# Swapping side chains on a nanobody against a HEPN domain protein

The target is a HEPN domain-containing protein from Pseudoalteromonas.

Target sequence: MSNTEINSHRMQTEEARRSSTSYWFGVAGKVIEDKLHQELSKNNTSYGWLFTPLVVLISFSCEAGLKSLLLKSNKQPKKTHDLFKLFTELDADTQDRIKKNIKSTEFEATLIKSSKTFEEWRYLESKAEGQKLNANLLFLKELNTGIHECLGVPSPFNHS

Starting nanobody, numbered sequentially along the chain: QVQLQESGGGLVAAGGSLRLSCAASGNLSDFVLVGWYRQAPGKERELVASILGDSITVYADSVKGRFTISRDNAKNTVYLAMASLKPEDTAVYYCAAAVELPLGRDFFREENMDYWGQGTQVTVSS

This is the structural model for those sequences.
Amino acid sequence: MSNTEINSHRMQTEEARRSSTSYWFGVAGKVIEDKLHQELSKNNTSYGWLFTPLVVLISFSCEAGLKSLLLKSNKQPKKTHDLFKLFTELDADTQDRIKKNIKSTEFEATLIKSSKTFEEWRYLESKAEGQKLNANLLFLKELNTGIHECLGVPSPFNHS
Amino acid sequence: QVQLQESGGGLVAAGGSLRLSCAASGNLSDFVLVGWYRQAPGKERELVASILGDSITVYADSVKGRFTISRDNAKNTVYLAMASLKPEDTAVYYCAAAVELPLGRDFFREENMDYWGQGTQVTVSS
Repeated sequence: MSNTEINSHRMQTEEARRSSTSYWFGVAGKVIEDKLHQELSKNNTSYGWLFTPLVVLISFSCEAGLKSLLLKSNKQPKKTHDLFKLFTELDADTQDRIKKNIKSTEFEATLIKSSKTFEEWRYLESKAEGQKLNANLLFLKELNTGIHECLGVPSPFNHS
Repeated sequence: QVQLQESGGGLVAAGGSLRLSCAASGNLSDFVLVGWYRQAPGKERELVASILGDSITVYADSVKGRFTISRDNAKNTVYLAMASLKPEDTAVYYCAAAVELPLGRDFFREENMDYWGQGTQVTVSS
């Protein structure tokens, strides 16, 4: 196998793995969201802690999906968790497709606010007590849906 | 800079229904938490109902089954539908919202809210 064929095969394999990761982390996020809703409806408020893994799972699903889309367009994704940096590397048509169903009139500002969610939320033990963390769950779910549409995989947040 | 404005309060007979509305001047989708609190005369302000994210609801035990919270992001409005009203529901009802959550299980404490409305009076007569 030539060096060109080895690199093409590697990128196709990585693209497929990241697409699958994006899909199943989205599904896992939906499962956590349903459990959180179920337990909070019973006033089991200690389950509020499930909000943290929910935010992390959806953010990572978005990251993996953006990296898969970059690989589909023959671009090697940067090693980053920053959703804004990854999104801005997509071609314009893909960016427009993702934005099509997002209702925010301030997409760029909202994406920048949400861009480091995975990095900030996965290591909560390093945060000071009472420190506030930004999370816009609706935006992350809409972003995830747009990414999954472009990947051609089902969205876990459209219909339950 | 965000303003919240309640409406729909008033006098209602016991067993009656009322629908409160809270209009936001900003984009409701930017808030991680929106909810309703109430303060009866001589009592501390307490949670009535809240929405975490877009669809995850919490209710005080005293209102479960009688009150329903909802939000309409397109209209930038949060609603509280109140049914089977009792005299003990008499209070000033406040709309509140938070942009960010603190760490910890007490997400719904009033200290975590960033914005508050001015309040609307609900009076339930026997």

Every structure and binding outcome here is computed, and none is measured.

## Candidate 1: L52R

The binder's L52, in CDR2, has no reliable contacts because the starting design has no convincing pose. If I introduce L52R, does predicted binding go down?

Prediction: Yes, it drops. The pose remains uncertain with arginine, so contacts cannot explain why. The starting design stays the reference.

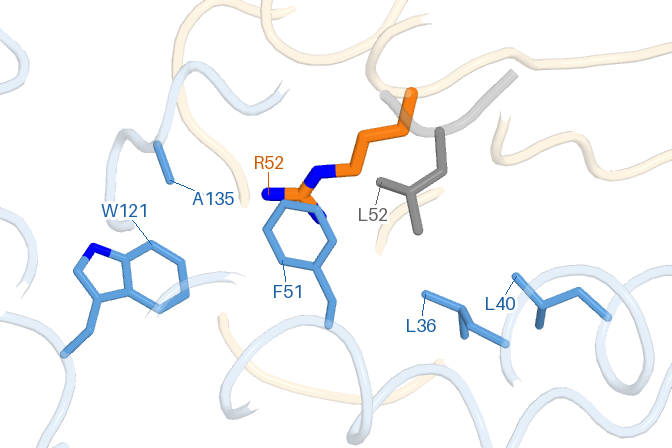
L52R near target L36, L40 and F51, with the old side chain gray, the new one orange and target residues blue. Throughout, dashed lines are the polar contacts of just the one model drawn; the description keeps to bonds found in a majority of the models.

## Candidate 2: P102F

The binder's P102, in CDR3, likewise has no dependable partner. Would P102F make the binder better?

Prediction: Probably, yes. A credible pose appears, with phenylalanine against target K132. The ring may suit lysine's long hydrocarbon stem, and removing proline may free the backbone. This becomes the reference.

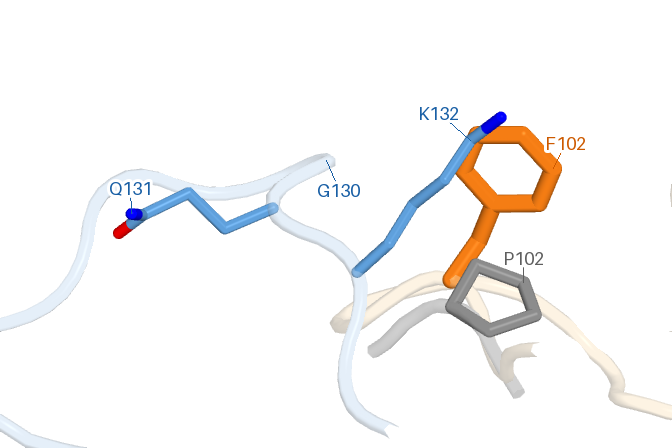
P102F beside target G130, Q131 and K132.

## Candidate 3: F102Y

The binder's F102 rests on target K132. Does F102Y reduce the predicted affinity?

Prediction: No, it leaves it about as is. Tyrosine makes the same contact, suggesting that the ring matters and the hydroxyl adds little. The reference keeps F102.

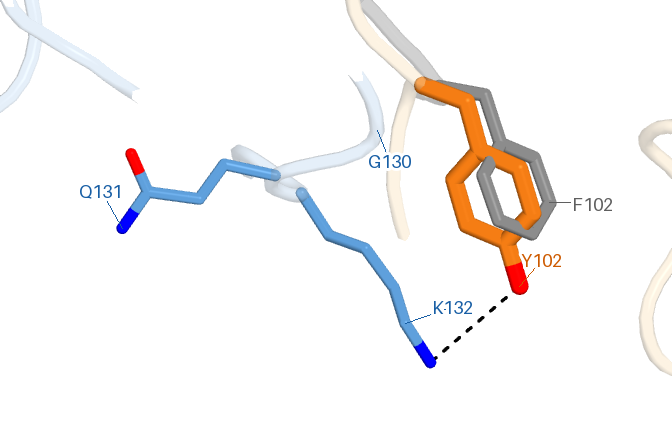
F102Y beside target G130, Q131 and K132.

## Candidate 4: I56Y

The binder's I56, in CDR2, lies against L36, H37 and L40 on a target helix. If I introduce I56Y, does predicted binding go down?

Prediction: No, it goes up. Tyrosine contacts target E33, L36, H37, F51, L54 and L137, and hydrogen-bonds to E33 and K141. It seems to suit a greasy patch with a charged rim. Binder D54 also no longer sits close to the like-charged target E33, and binder D106 meets target T45. Y56 joins the reference.

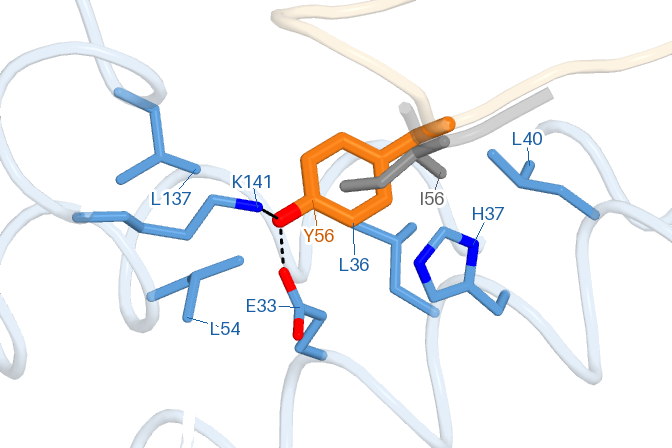
I56Y among target E33, L36, H37, L137 and K141.

## Candidate 5: E100G

The binder's E100, in CDR3, leans on the target loop at K132, L133 and N134. Would E100G make the binder better?

Prediction: Probably, yes. Glycine only grazes those residues, and binder L103 loses its backbone hydrogen bonds to target G130 and Q131, but binder N112 gains one to target K132. The contacts alone do not explain the improvement; perhaps glycine lets CDR3 settle more comfortably. G100 is carried forward.

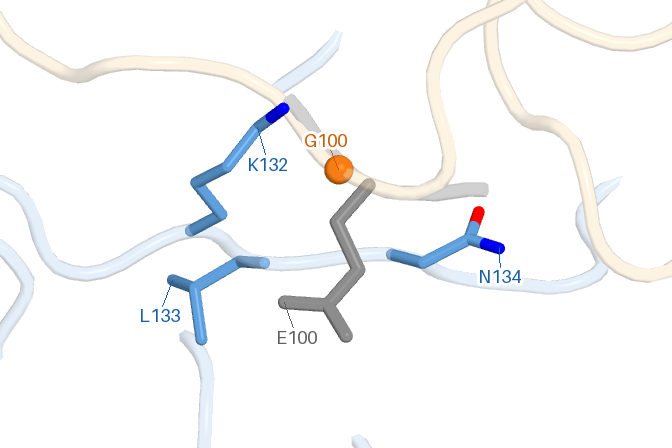
E100G beside target K132, L133 and N134.

## Candidate 6: Y56I

The binder's Y56 hydrogen-bonds to target E33 and K141 and covers the patch around L36, F51 and L137. Does Y56I reduce the predicted affinity?

Prediction: Yes, it reduces it. Isoleucine touches target E33, L36, H37 and L40, but loses the hydrogen bonds and the reach to F51, L54 and L137. Binder D54 is again close to target E33, and binder V32, L52 and V58 lose contacts. Tyrosine's length and hydroxyl probably both help, and it stays.

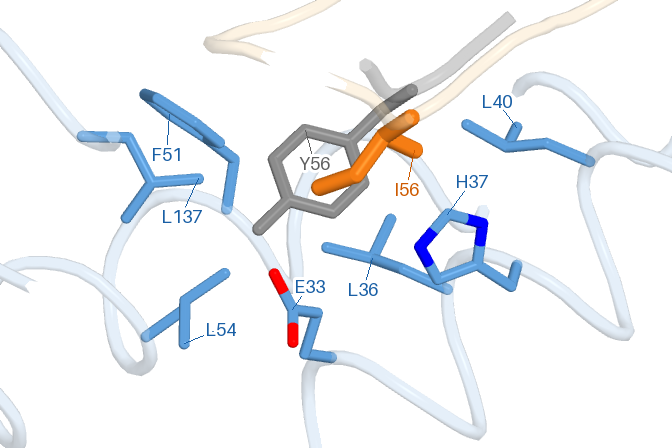
Y56I among target E33, L36, H37, L40 and F51.

## Candidate 7: L52D, T57P, F102Y, F108N

In CDR2, binder L52 contacts target G48 and F51, while T57 brushes target L40. In CDR3, binder F102 meets target G130 and K132, and F108 covers target L40 and T45. If I introduce L52D, T57P, F102Y and F108N, does predicted binding go down?

Prediction: Yes, it drops sharply, and no trustworthy pose remains. F102Y was harmless alone earlier, so suspicion falls on the others: polar groups replace hydrophobic ones at 52 and 108, and proline constrains CDR2. Their effects cannot be separated, and none is kept.

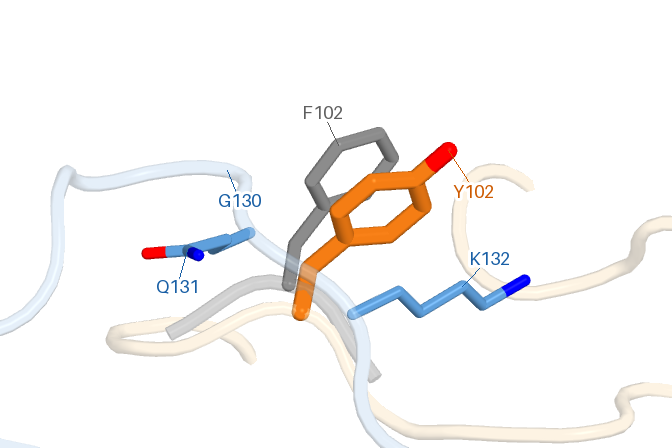
F102Y, one of this candidate's swaps, beside target G130, Q131 and K132.

## Candidate 8: G53D, T57Y, V99E, D106N

In CDR2, binder G53 and T57 skim target F51 and L40, respectively. In CDR3, the backbone of binder V99 hydrogen-bonds to target N134, and binder D106 touches and hydrogen-bonds to target T45. Would G53D, T57Y, V99E and D106N make the binder better?

Prediction: Probably, yes. D53 nestles against target F51 and L137 and hydrogen-bonds to the backbone of L137 and L138. These residues begin a helix, where exposed backbone NH groups typically welcome aspartate. Y57, E99 and N106 largely repeat the old contacts. That makes G53D a plausible contributor, though it is not isolated here. All four enter the reference.

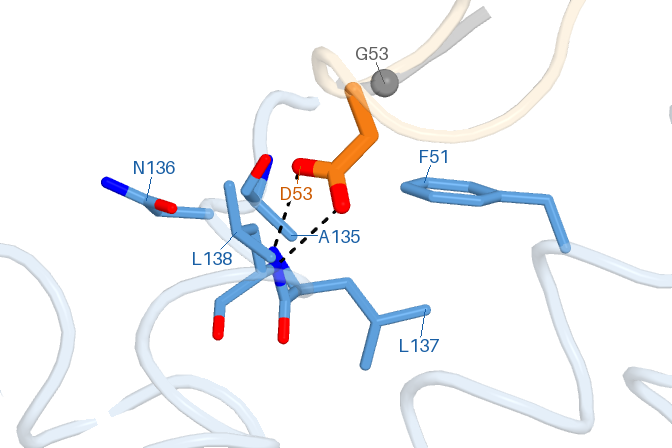
G53D beside target F51, N136, L137 and L138.

## Candidate 9: F107L

The binder's F107, in CDR3, sits against target G48 and W49. Does F107L reduce the predicted affinity?

Prediction: Yes, it reduces it. Leucine keeps G48 but loses W49. A broad aromatic face probably reaches the tryptophan better than a shorter, branched chain. F107 stays.

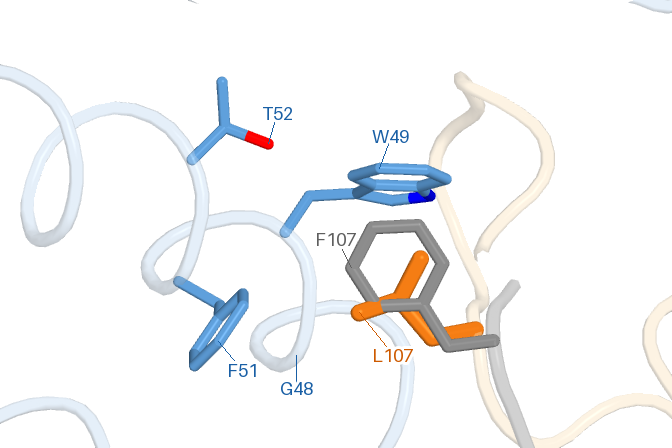
F107L beside target G48, W49 and F51.

## Candidate 10: D53F

The binder's D53 touches target F51 and L137 and bonds to the backbone of L137 and L138. If I introduce D53F, does predicted binding go down?

Prediction: Yes, it drops. Phenylalanine still touches F51 and L137 but cannot make those hydrogen bonds. Binder S55 replaces Y56 as the partner of target K141, and binder D30 loses its backbone bond to target N134. Despite its greasy neighbors, this spot appears to favor a hydrogen-bond acceptor. D53 stays.

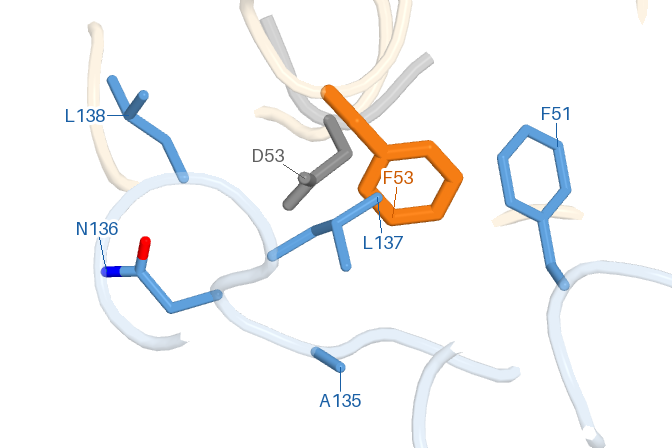
D53F beside target F51, L137 and L138.

## Candidate 11: L52I

The binder's L52 now rests only on target F51. Would L52I make the binder better?

Prediction: Probably not; it looks far worse. The model no longer places the binder convincingly. One lost contact hardly explains so large a fall, though isoleucine branches closer to the backbone and may disturb CDR2's shape. L52 stays.

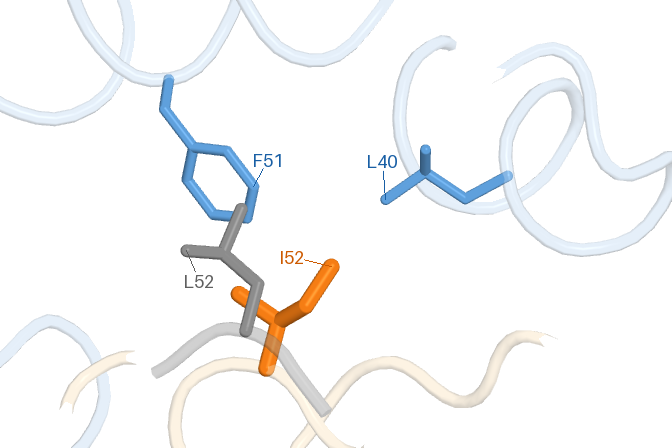
L52I near target L40 and F51.

## Candidate 12: L52Y, V58F, Y59R, F107T

In CDR2, binder L52 touches target F51, V58 meets target L40 and T45, and Y59 grazes target N43. Binder F107 lies against target G48 and W49. Do L52Y, V58F, Y59R and F107T reduce the predicted affinity?

Prediction: Yes, greatly, and the pose shifts. Y52 reaches target E33, F51 and L137, F58 moves to N43, and R59 still only grazes N43. T107 bonds to the backbone of target G48 and touches F51, but loses W49. Binder D53 leaves F51 and gains a salt bridge to target K141, while nearing the like-charged E33. The larger CDR2 rings may force a poorer fit, but no swap can be blamed individually. The reference stands.

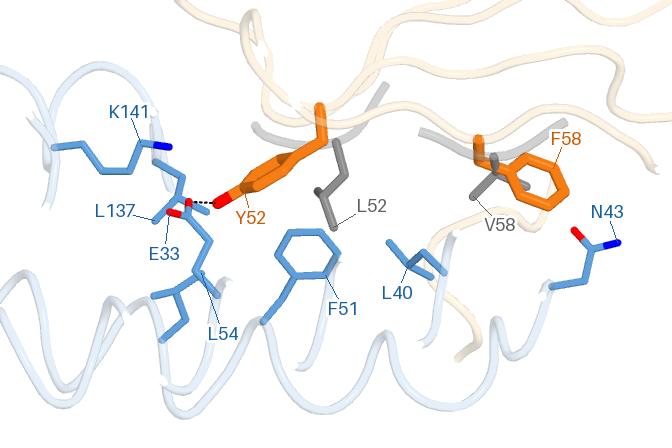
L52Y and V58F near target E33, L40, N43 and F51, with the old binder laid onto the new pose.

## Candidate 13: V32Q

The binder's V32, in CDR1, touches target N134. If I introduce V32Q, does predicted binding go down?

Prediction: No, it holds about steady. Glutamine keeps N134, reaches target F51 and hydrogen-bonds to the backbone of target A135. The cost of ordering a flexible, polar side chain may cancel those gains. The reference keeps V32.

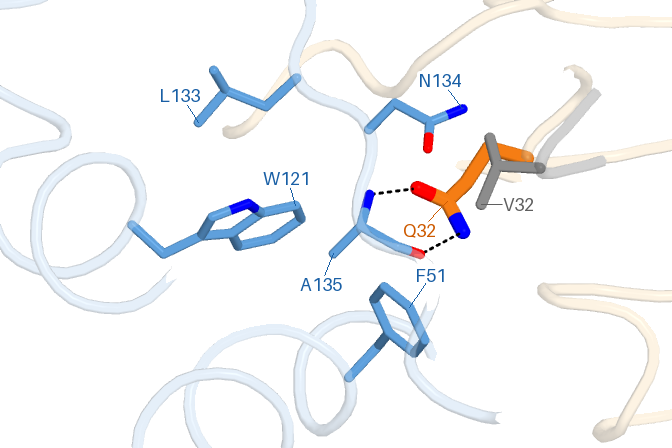
V32Q beside target F51, N134 and A135.

## Candidate 14: V32Y, D53S, Y56N, L103D

Binder V32 touches target N134, D53 bonds to the target backbone at L137 and L138, and Y56 links target E33 and K141. In CDR3, binder L103 sits among target W49, W121, L124 and L133. Would V32Y, D53S, Y56N and L103D make the binder better?

Prediction: Probably not; it looks far worse, with no reliable pose. Aspartate at 103 would bring charge into a hydrophobic pocket, while positions 53 and 56 lose side chains that appear useful. Any of the swaps could contribute, and none is kept.

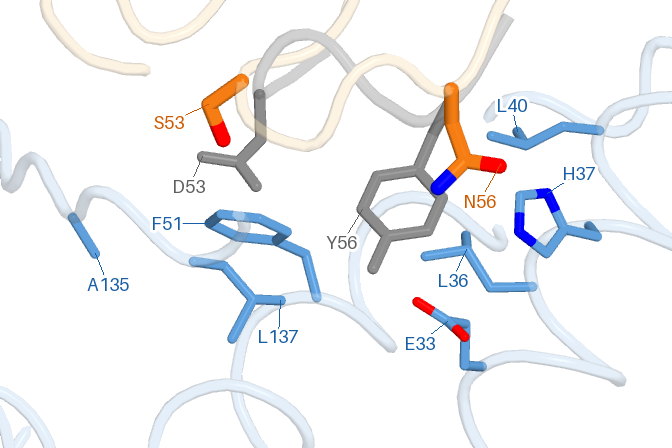
Y56N and D53S near target E33, L36, F51 and L137, with the variant laid onto the earlier design's pose.

## Candidate 15: D53N, Y56F, A98T, G100S

Binder D53 bonds to the target backbone at L137 and L138, and Y56 bonds to target E33 and K141. In CDR3, binder A98 brushes target K132, and G100 skims target K132 to N134. Do D53N, Y56F, A98T and G100S reduce the predicted affinity?

Prediction: Yes, they reduce it. N53 bonds to the backbone of target A135 instead, and F56 covers the hydrophobic patch without hydrogen bonds. T98 has no steady contact, and S100 only brushes target K132. Binder D30 loses its salt bridge to target K113, and binder N112 its backbone bond to target K132. The lost polar contacts are a likely cause, though no swap is isolated. The reference is unchanged.

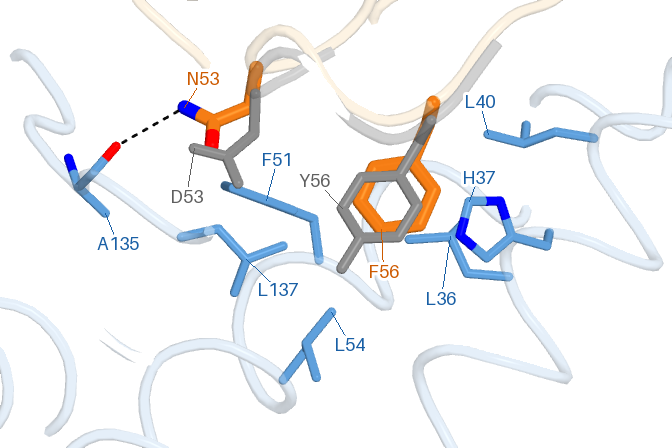
Y56F and D53N among target L36, H37, F51, A135 and L137.

## Candidate 16: L103Y, G104P, R105K, F108P

In CDR3, binder L103 fills the pocket of target W49, W121, L124 and L133. Binder G104 grazes target W49, the backbone of R105 hydrogen-bonds to it, and F108 covers target L40 and T45. If I introduce L103Y, G104P, R105K and F108P, does predicted binding go down?

Prediction: Yes, it drops steeply, and the pose becomes uncertain. The prolines may distort the loop, and tyrosine may overfill the pocket, but these causes cannot be told apart. None of the swaps is kept.

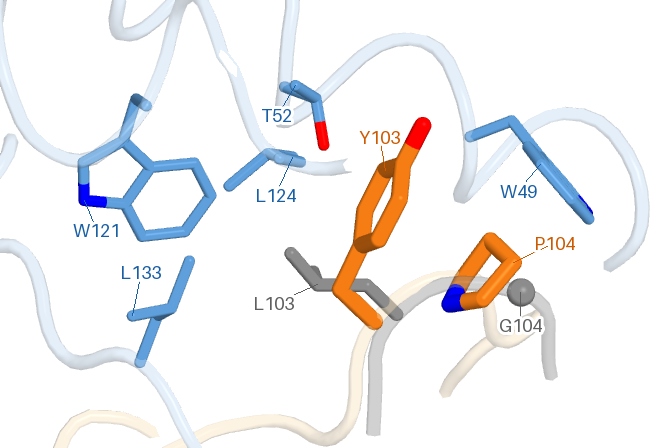
L103Y and G104P near target W49, W121, L124 and L133.

## The best design

Candidate 8 is the best overall, carrying G53D, I56Y, T57Y, V99E, E100G, P102F and D106N. It is predicted to bind far better than the start, with a confidently modelled interface.

Its sequence: QVQLQESGGGLVAAGGSLRLSCAASGNLSDFVLVGWYRQAPGKERELVASILDDSYYVYADSVKGRFTISRDNAKNTVYLAMASLKPEDTAVYYCAAAEGLFLGRNFFREENMDYWGQGTQVTVSS

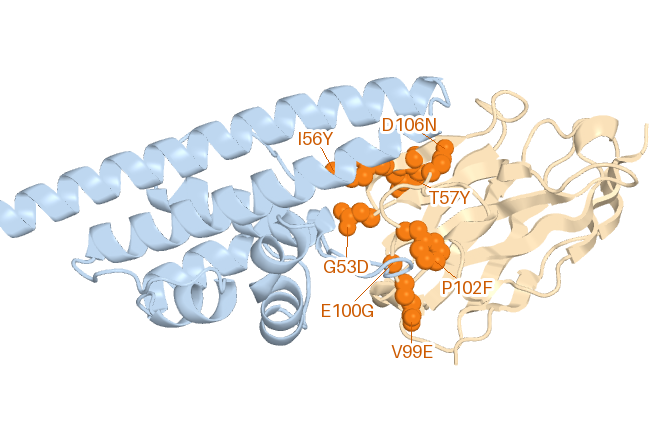
The whole final complex, with the target pale blue, the binder pale orange and the side chains that differ from the start as orange spheres.

## What this target wants

In CDR2, the predictions favor tyrosine at 56, covering the target's L36, F51 and L137 patch while bonding to E33 and K141. They favor aspartate at 53 for the target backbone at L137 and L138, and leucine at 52 against target F51, where even isoleucine fares badly.

In CDR3, they favor glycine over glutamate at 100, an aromatic ring at 102 against target K132, and phenylalanine at 107 against target W49. Binder L103 in the W49 and W121 pocket and F108 over L40 and T45 also look important, though neither is tested alone. Salt bridges from binder D30 to target K113 and binder D114 to target K132 add to the modelled interface.

The predictions argue against shrinking the rings at 56 and 107, trading the hydrogen bonds at 53 for bulk, or disturbing position 52. More tentatively, they disfavor charge at 103 and new prolines in the contacting loops.